Substitutions in a nanobody against a Streptomycetaceae acyl carrier protein

A phenylalanine projects from a helix of the target, an acyl carrier protein from Streptomycetaceae, with aliphatic side chains and glutamates around it. The binder modelled against this surface is a nanobody (VHH). All structures and binding outcomes described here come from computational prediction, and none is measured.

Target sequence: MTDTDHEALIRLVCQVVRLMAPQQPRAVRPADRLVGDLGFHSLALVEMSFTLEGLFSLDEMAMEDARRIVRVQDIADLVREAIEEGAGQMPSDDDLSDLAERYGTVWEPVS

Starting nanobody sequence: QVQLQESGGGLVQAGGSLRLSCAASGNTLSRQAVGWYRQAPGKEREFVAAISAGGRTEYADSVKGRFTISRDNAKNTVYLQMNSLKPEDTAVYYCASFFPSYWGQGTQVTVSS

The two are predicted to dock like this:
Amino acid sequence: MTDTDHEALIRLVCQVVRLMAPQQPRAVRPADRLVGDLGFHSLALVEMSFTLEGLFSLDEMAMEDARRIVRVQDIADLVREAIEEGAGQMPSDDDLSDLAERYGTVWEPVS
Amino acid sequence: QVQLQESGGGLVQAGGSLRLSCAASGNTLSRQAVGWYRQAPGKEREFVAAISAGGRTEYADSVKGRFTISRDNAKNTVYLQMNSLKPEDTAVYYCASFFPSYWGQGTQVTVSS
């Protein structure tokens, strides 16, 4: 994956996490901790895990690494590695629209 | 077009059991994670349990040890076995698939004290 594609993936992951974060932050940074900074409790983490698995089409092997996730950047790294190994894929625009609708909003592409 | 249908809800005494079913038509659930959610009157919808395509399960802390999610791929159905029911479990229960996202219409569970 090129540096430009990796940067775009990081931005996408930040937007996805922002939608799911219990504290409804205005912005999410790659360095933000899911629990300590964004307020994800155990239930929110479980729901996010299944959502990310479906959204990026991650296989069971890719999801085994999810236990090491602490920060938003760790999600981007996991997804990048999965895509590079053929164990995941980028979501479609329809998938992103469905996710946003679940949280009562409209998907806005990163500018 | 995929449709999900919940069944098995009803009125039950506290301490009792119910088994909910989530059946799909128009597509197979065997390659999809499926979750159960519930919504009580005046409350936000909450996650209850989910099962991955490979059979990995997760539960909300409030139901862990009492509820069991399972799947029967031959019947294209996901189940939620609810034991030791409490009045706090009273809600409309929904099943949903994860991406593509499909929702059922819901089934009422009422637990009387």
């Amino acid at each position: 994956m090129t540096d430009t594609d990796h940067e775009a993936l990081i931005r996408l992951v930040c937007q996805v996490v922002r939608l799911m974060a219990p504290q409804q932050p205005r912005a999410v940074r790659p360095a933000d901790r899911l629990v300590g900074d964004l307020g994800f409790h155990s239930l929110a983490l479980v729901e996010m895990s299944f959502t990310l698995e479906g959204l990026f089409s991650l296989d069971e092997m890719a999801m085994e690494d999810a236990r090491r996730i602490v920060r938003v950047q760790d999600i981007a790294d996991l997804v990048r590695e999965a895509i590079e190994e053929g164990a995941g894929q980028m979501p479609s625009d329809d998938d992103l629209s469905d996710l946003a609708e679940r949280y009562g909003t409209v998907w806005e592409p990163v500018s | 077009q995929v449709q999900l249908q919940e069944s098995g809800g009803g009125l039950v005494q506290a301490g009792g059991s119910l088994r909910l079913s989530c059946a799909a038509s128009g597509n197979t659930l065997s390659r999809q994670a499926v979750g159960w959610y519930r919504q009580a009157p005046g409350k936000e919808r909450e996650f209850v349990a989910a099962i991955s395509a490979g059979g990995r399960t997760e539960y909300a802390d409030s139901v862990k040890g009492r509820f069991t999610i399972s799947r029967d791929n031959a019947k294209n159905t996901v189940y939620l076995q609810m034991n030791s029911l409490k009045p706090e479990d009273t809600a409309v229960y929904y099943c949903a698939s994860f991406f593509p996202s499909y929702w059922g219409q819901g089934t009422q569970v009422t637990v009387s004290s």

Numbering runs sequentially along each chain and follows no antibody scheme. In the starting model, binder residues Ala33, Ala50, Arg56, Glu58 and Phe98 surround the target's Phe50. The binder's Phe47 covers target Leu43 and Val46, while its Tyr37 and Ser101 hydrogen bond to target Glu47 and Arg102, respectively. Each step alters the working design, meaning the best binder so far, and is compared with it.

The first step introduces A33L in CDR1, and the result is a decline in predicted binding. The binder's Ala33 rests against target Phe50, whereas the leucine variant has no reliably modelled arrangement on the target. Leucine is chemically suited to an aromatic neighbor, so the likely problem is size: a methyl group fits where a longer, branched chain may not. Alanine stays.

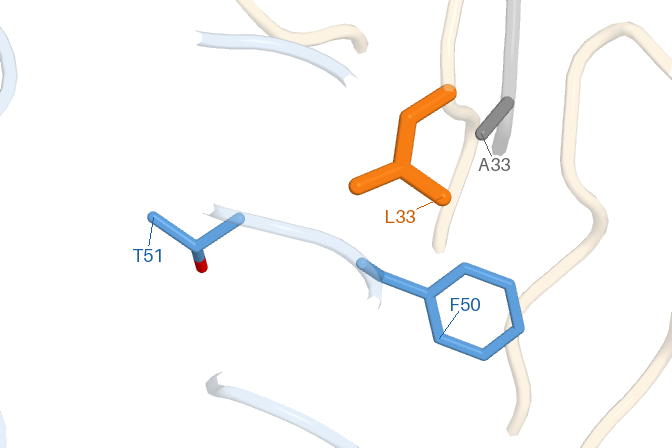
A33L beside Phe50 and Thr51, with the old side chain in gray, the new one in orange and target residues in blue. Throughout, dashed lines are the polar contacts of just the one model drawn; the discussion ignores those that don't recur across predictions.

Consider next F98P in CDR3. Relative to the working design, predicted affinity is lowered. The binder's Phe98 lies against target Phe50, and with proline the model cannot settle on a complex. Proline removes the aromatic ring and restricts the loop backbone, and either change could be responsible.

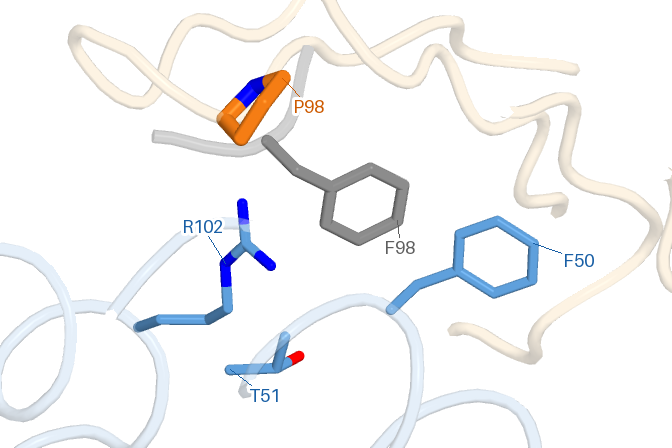
F98P overlaid on the earlier pose, with target Phe50, Thr51 and Arg102.

The CDR2 substitution S52L makes the nanobody bind worse in the prediction. Its Ser52 only grazes target Phe50 and Glu53, and the leucine variant cannot be placed with certainty. A light contact need not mean spare room, and a bulky nonpolar group may also sit poorly beside a carboxylate.

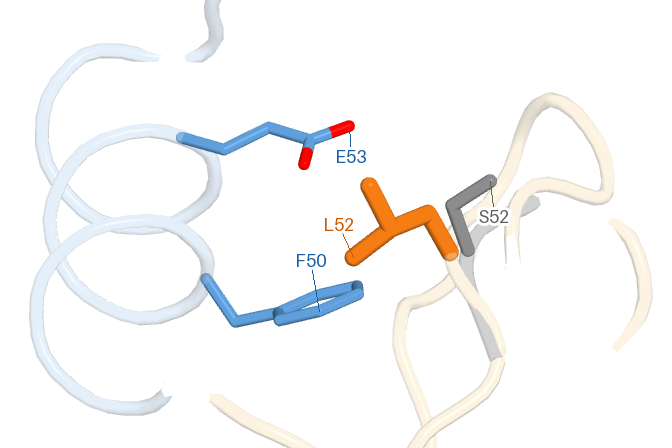
S52L overlaid on the earlier pose, with target Phe50 and Glu53.

With S52I at the same position, the modelled hold on the target loosens. Serine's slight contact with target Phe50 and Glu53 again gives way to an uncertain complex. The similar result from two differently branched hydrophobes suggests that the position prefers something small or polar, and serine remains.

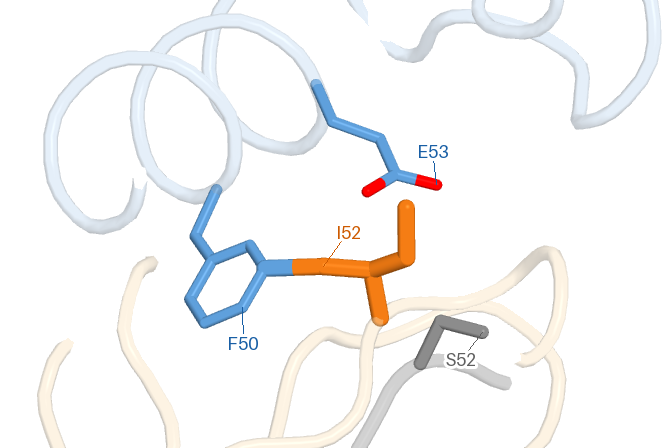
S52I near target Phe50 and Glu53.

Introducing F99N in CDR3 brings a decline in predicted binding. The binder's Phe99 spans target Thr51, Gly54, Leu55 and Leu99, a largely nonpolar patch, and no dependable binding mode emerges with asparagine. A short amide is plausibly a poor substitute for the ring in this setting, so the working design is unchanged.

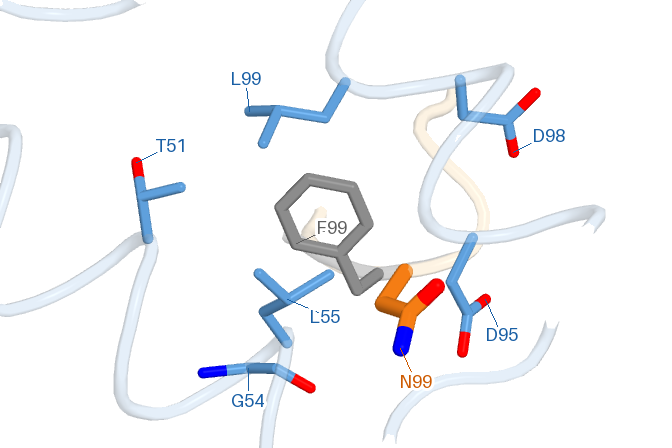
F99N overlaid on the earlier pose, with target Thr51, Gly54, Leu55 and Leu99.

The next substitution is F98S, for which computed affinity is lower than that of the working design. The binder gives up the ring that meets target Phe50, and its placement becomes uncertain. Serine lacks proline's backbone constraint, so the two results together point to the missing side chain bulk as a shared cause.

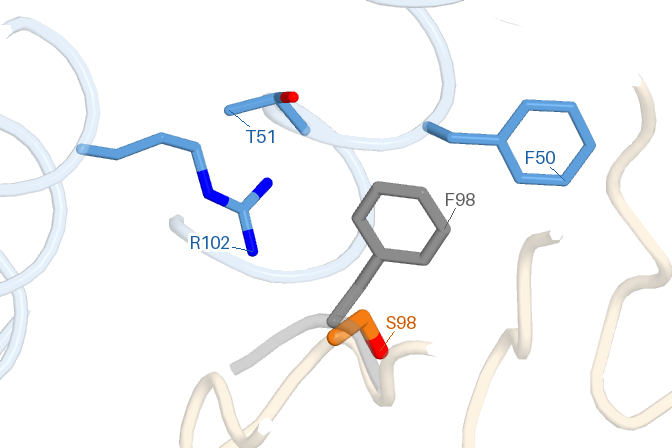
F98S overlaid on the earlier pose, with target Phe50, Thr51 and Arg102.

R56N, in CDR2, makes the nanobody a better binder in the model. Its Arg56 lies along target Phe50 and forms a salt bridge with Glu53, whereas Asn56 merely brushes Phe50. The gains appear in CDR3: binder Phe98 adds contact with target Glu47 and a backbone hydrogen bond to Arg102, and binder Phe99 reaches target Asp95. Removing arginine may let the nanobody seat more favorably, outweighing the lost salt bridge. R56N enters the working design.

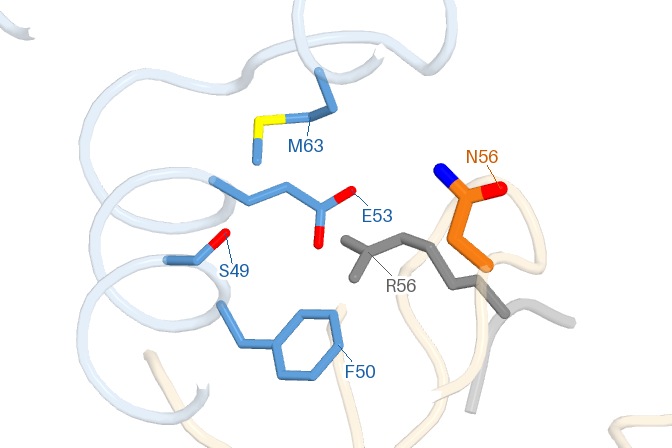
R56N among target Ser49, Phe50, Glu53 and Met63.

With I51P, also in CDR2, the predicted hold loosens sharply. The binder's Ile51 has only marginal contact with target Phe50, so direct interactions do not explain why the variant lacks a well-defined complex. This position usually faces the nanobody core, and proline may disrupt the strand that supports the loop. Isoleucine is retained.

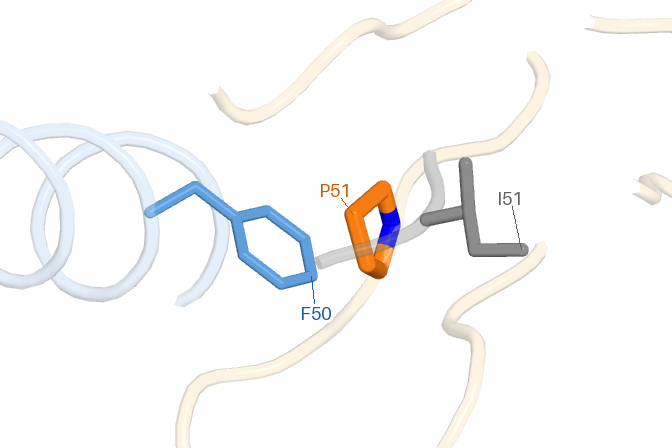
I51P overlaid on the earlier pose, with target Phe50.

Introduce F98L, and predicted binding declines. The binder's Leu98 preserves the contact with target Phe50 and the backbone hydrogen bond to Arg102, but loses phenylalanine's contact with Glu47. The neighboring binder Phe99 also loses a contact it has in the working design, with target Asp98. Hydrophobicity appears sufficient to maintain a defined complex, but the broader ring covers more of the helix and is kept.

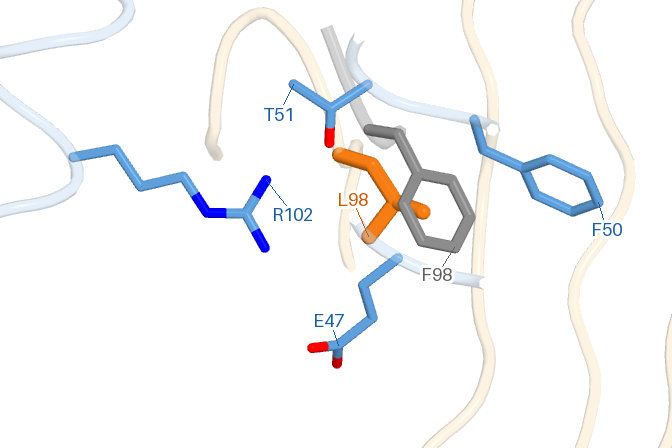
F98L with target Glu47, Phe50, Thr51 and Arg102.

Consider F99Y, which lowers computed affinity by a large margin. The binder's Phe99 now touches target Thr51, Gly54, Leu55, Asp95, Asp98 and Leu99, while the tyrosine variant yields no trustworthy arrangement. The only addition is a hydroxyl, suggesting that the ring's enclosure in this pose has little room or no suitable partner for it. The substitution is discarded.

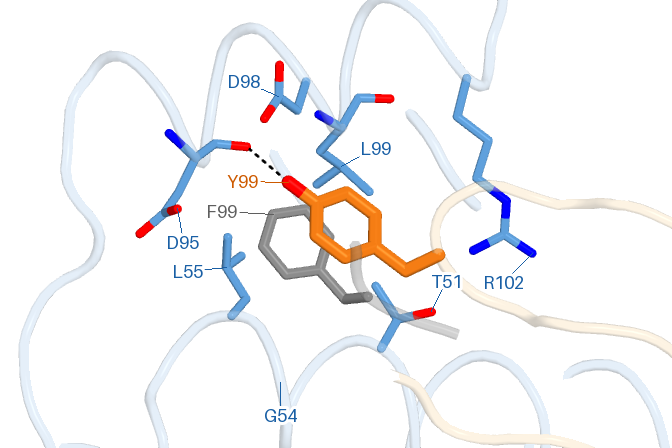
F99Y with target Thr51, Gly54, Leu55, Asp95, Asp98 and Leu99.

E58D, at the end of CDR2, is predicted to make the nanobody bind worse. Its Glu58 lies against target Val46 and Phe50. Aspartate, shorter by a methylene, loses that packing and forms a salt bridge with target Arg67. Since the charge is unchanged, glutamate's value probably lies in its reach across the nonpolar surface, which an exposed ion pair does not replace. Glutamate stays.

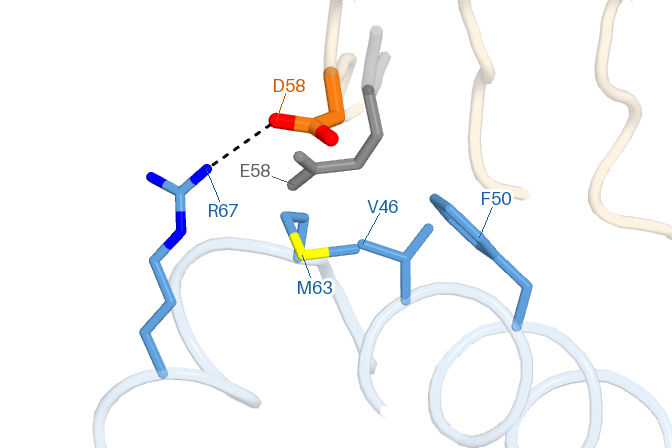
E58D with target Val46, Phe50, Met63 and Arg67.

With F99P, the modelled hold on the target tightens greatly. The nanobody shifts position, and its Pro99 sits against target Glu47, away from the patch around Gly54 and Leu55 that phenylalanine occupies. CDR1 now engages: binder Arg31 hydrogen bonds to the backbone of target Gly54 and pairs with Asp95, and binder Gln32 hydrogen bonds to target Arg102. The hydrogen bonds from binder Tyr37 to target Glu47 and from the binder's Phe98 backbone to target Arg102 are lost. Asparagine also removes the ring without any benefit, so the gain probably depends on proline shaping CDR3 for a different fit. F99P is carried forward.

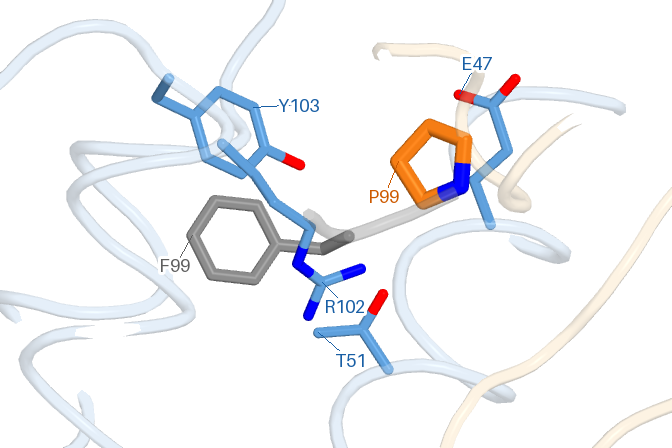
F99P, with the previous binder overlaid on the new pose, near target Glu47, Thr51, Arg102 and Tyr103.

Introducing P100L at the adjacent position produces a steep decline in predicted binding. Proline and leucine both make only faint contact with target Glu47, but their neighbors rearrange. Binder Phe98 loses target Leu43 and Val46, and binder Pro99 moves from target Glu47 to Arg102 and Tyr103. The hydrogen bond from binder Tyr37 to target Glu47 returns without compensating. Pro100 therefore seems to hold the loop in shape, and it remains.

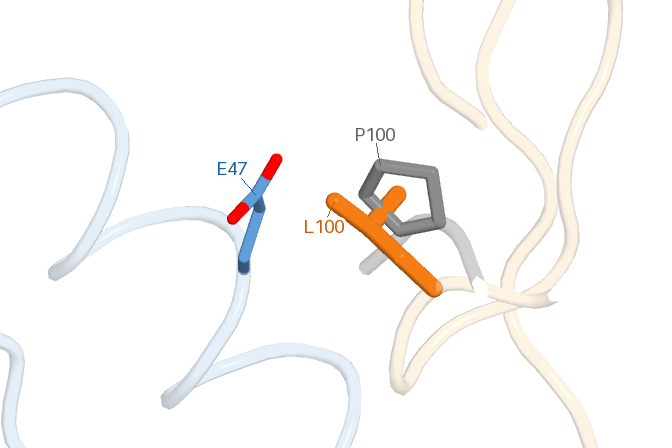
P100L near target Glu47.

Consider the pair Q32D+S97T, in CDR1 and CDR3, which raises predicted affinity. At binder position 32, a hydrogen bond to target Arg102 becomes a salt bridge. Binder Thr97 lightly touches the same arginine, where serine has no consistent target contact, and binder Ser101 gains a hydrogen bond to its backbone. Charge complementarity is a plausible explanation, but neither substitution is tested alone, so the benefit belongs to the pair. Both join the working design.

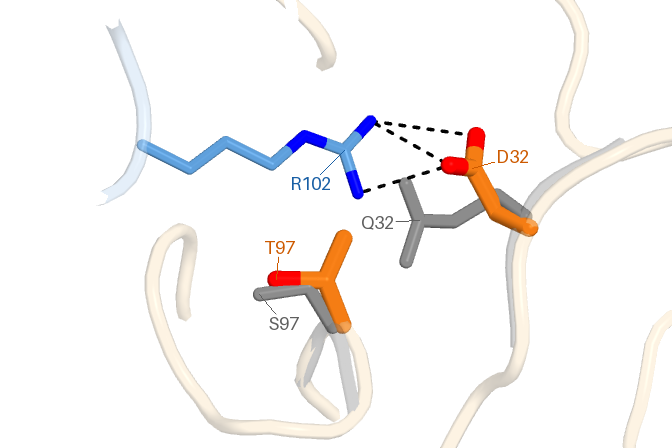
Q32D+S97T around target Arg102.

N56K makes the nanobody bind much the same in the prediction. In the current pose, its Asn56 contacts target Phe50 and hydrogen bonds to Glu53. Lysine keeps the Phe50 contact but forms neither that bond nor a salt bridge. The hydrogen bond thus appears dispensable, and the earlier advantage over arginine cannot be read as a general preference for short or neutral residues. Asparagine stays in the working design.

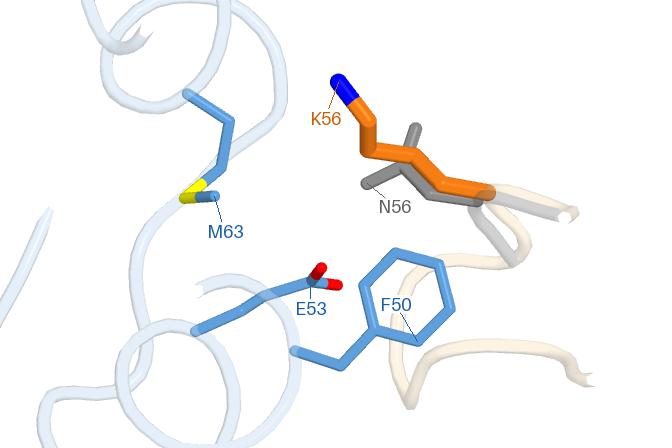
N56K with target Phe50, Glu53 and Met63.

With R31Q+F98A, the computed hold loosens severely. In the working design, binder Arg31 hydrogen bonds to the backbone of target Gly54 and Leu55 and pairs with Asp95, while binder Phe98 covers target Leu43, Val46, Glu47 and Phe50. The variant lacks both the charge and the ring, and its position on the target is unresolved. Earlier replacements of Phe98 make alanine a likely contributor, but the effect of R31Q cannot be separated. Neither is adopted.

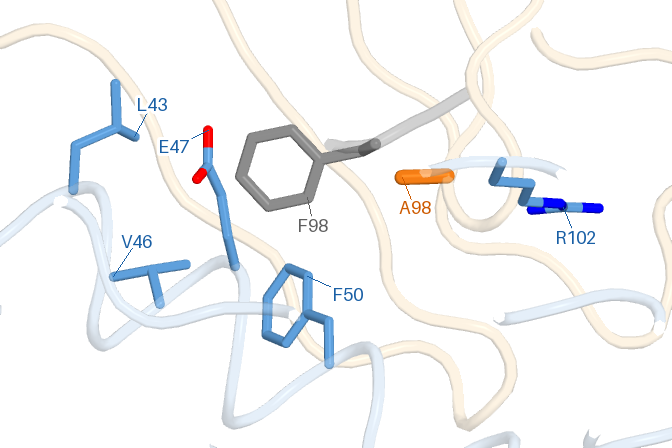
F98A overlaid on the earlier pose, with target Leu43, Val46, Glu47, Phe50 and Arg102.

The best design overall carries Q32D+R56N+S97T+F99P. It is predicted to bind far better than the starting nanobody, and its interface is modelled with confidence.

Final nanobody sequence: QVQLQESGGGLVQAGGSLRLSCAASGNTLSRDAVGWYRQAPGKEREFVAAISAGGNTEYADSVKGRFTISRDNAKNTVYLQMNSLKPEDTAVYYCATFPPSYWGQGTQVTVSS

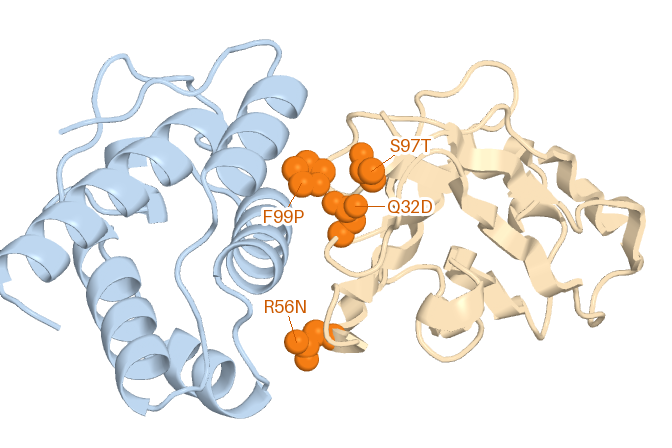
The final complex, with the target in pale blue, the binder in pale orange and side chains that differ from the start as orange spheres.

The predictions favor a binder that fits closely around target Phe50 and covers the adjoining Leu43, Val46 and Glu47. An aromatic ring at binder position 98 spans this surface, supported by a small Ala33, a small polar Ser52 that hydrogen bonds to target Glu53, and a full-length Glu58 against target Val46. Position 56 accepts asparagine or lysine. Prolines at binder positions 99 and 100 appear to set the CDR3 shape, and Ile51 probably supports CDR2.

At the edge of the site, the favored design offers complementary charges, with binder Arg31 facing target Asp95 and binder Asp32, accompanied by Thr97, facing target Arg102, although their individual contributions are not isolated. The predictions argue against bulky hydrophobes at binder positions 33 and 52, smaller side chains at 58 and 98, asparagine or tyrosine at 99, proline at 51 and leucine at 100. They also caution against judging a substitution by one salt bridge, since the fit of the surrounding loops can matter more.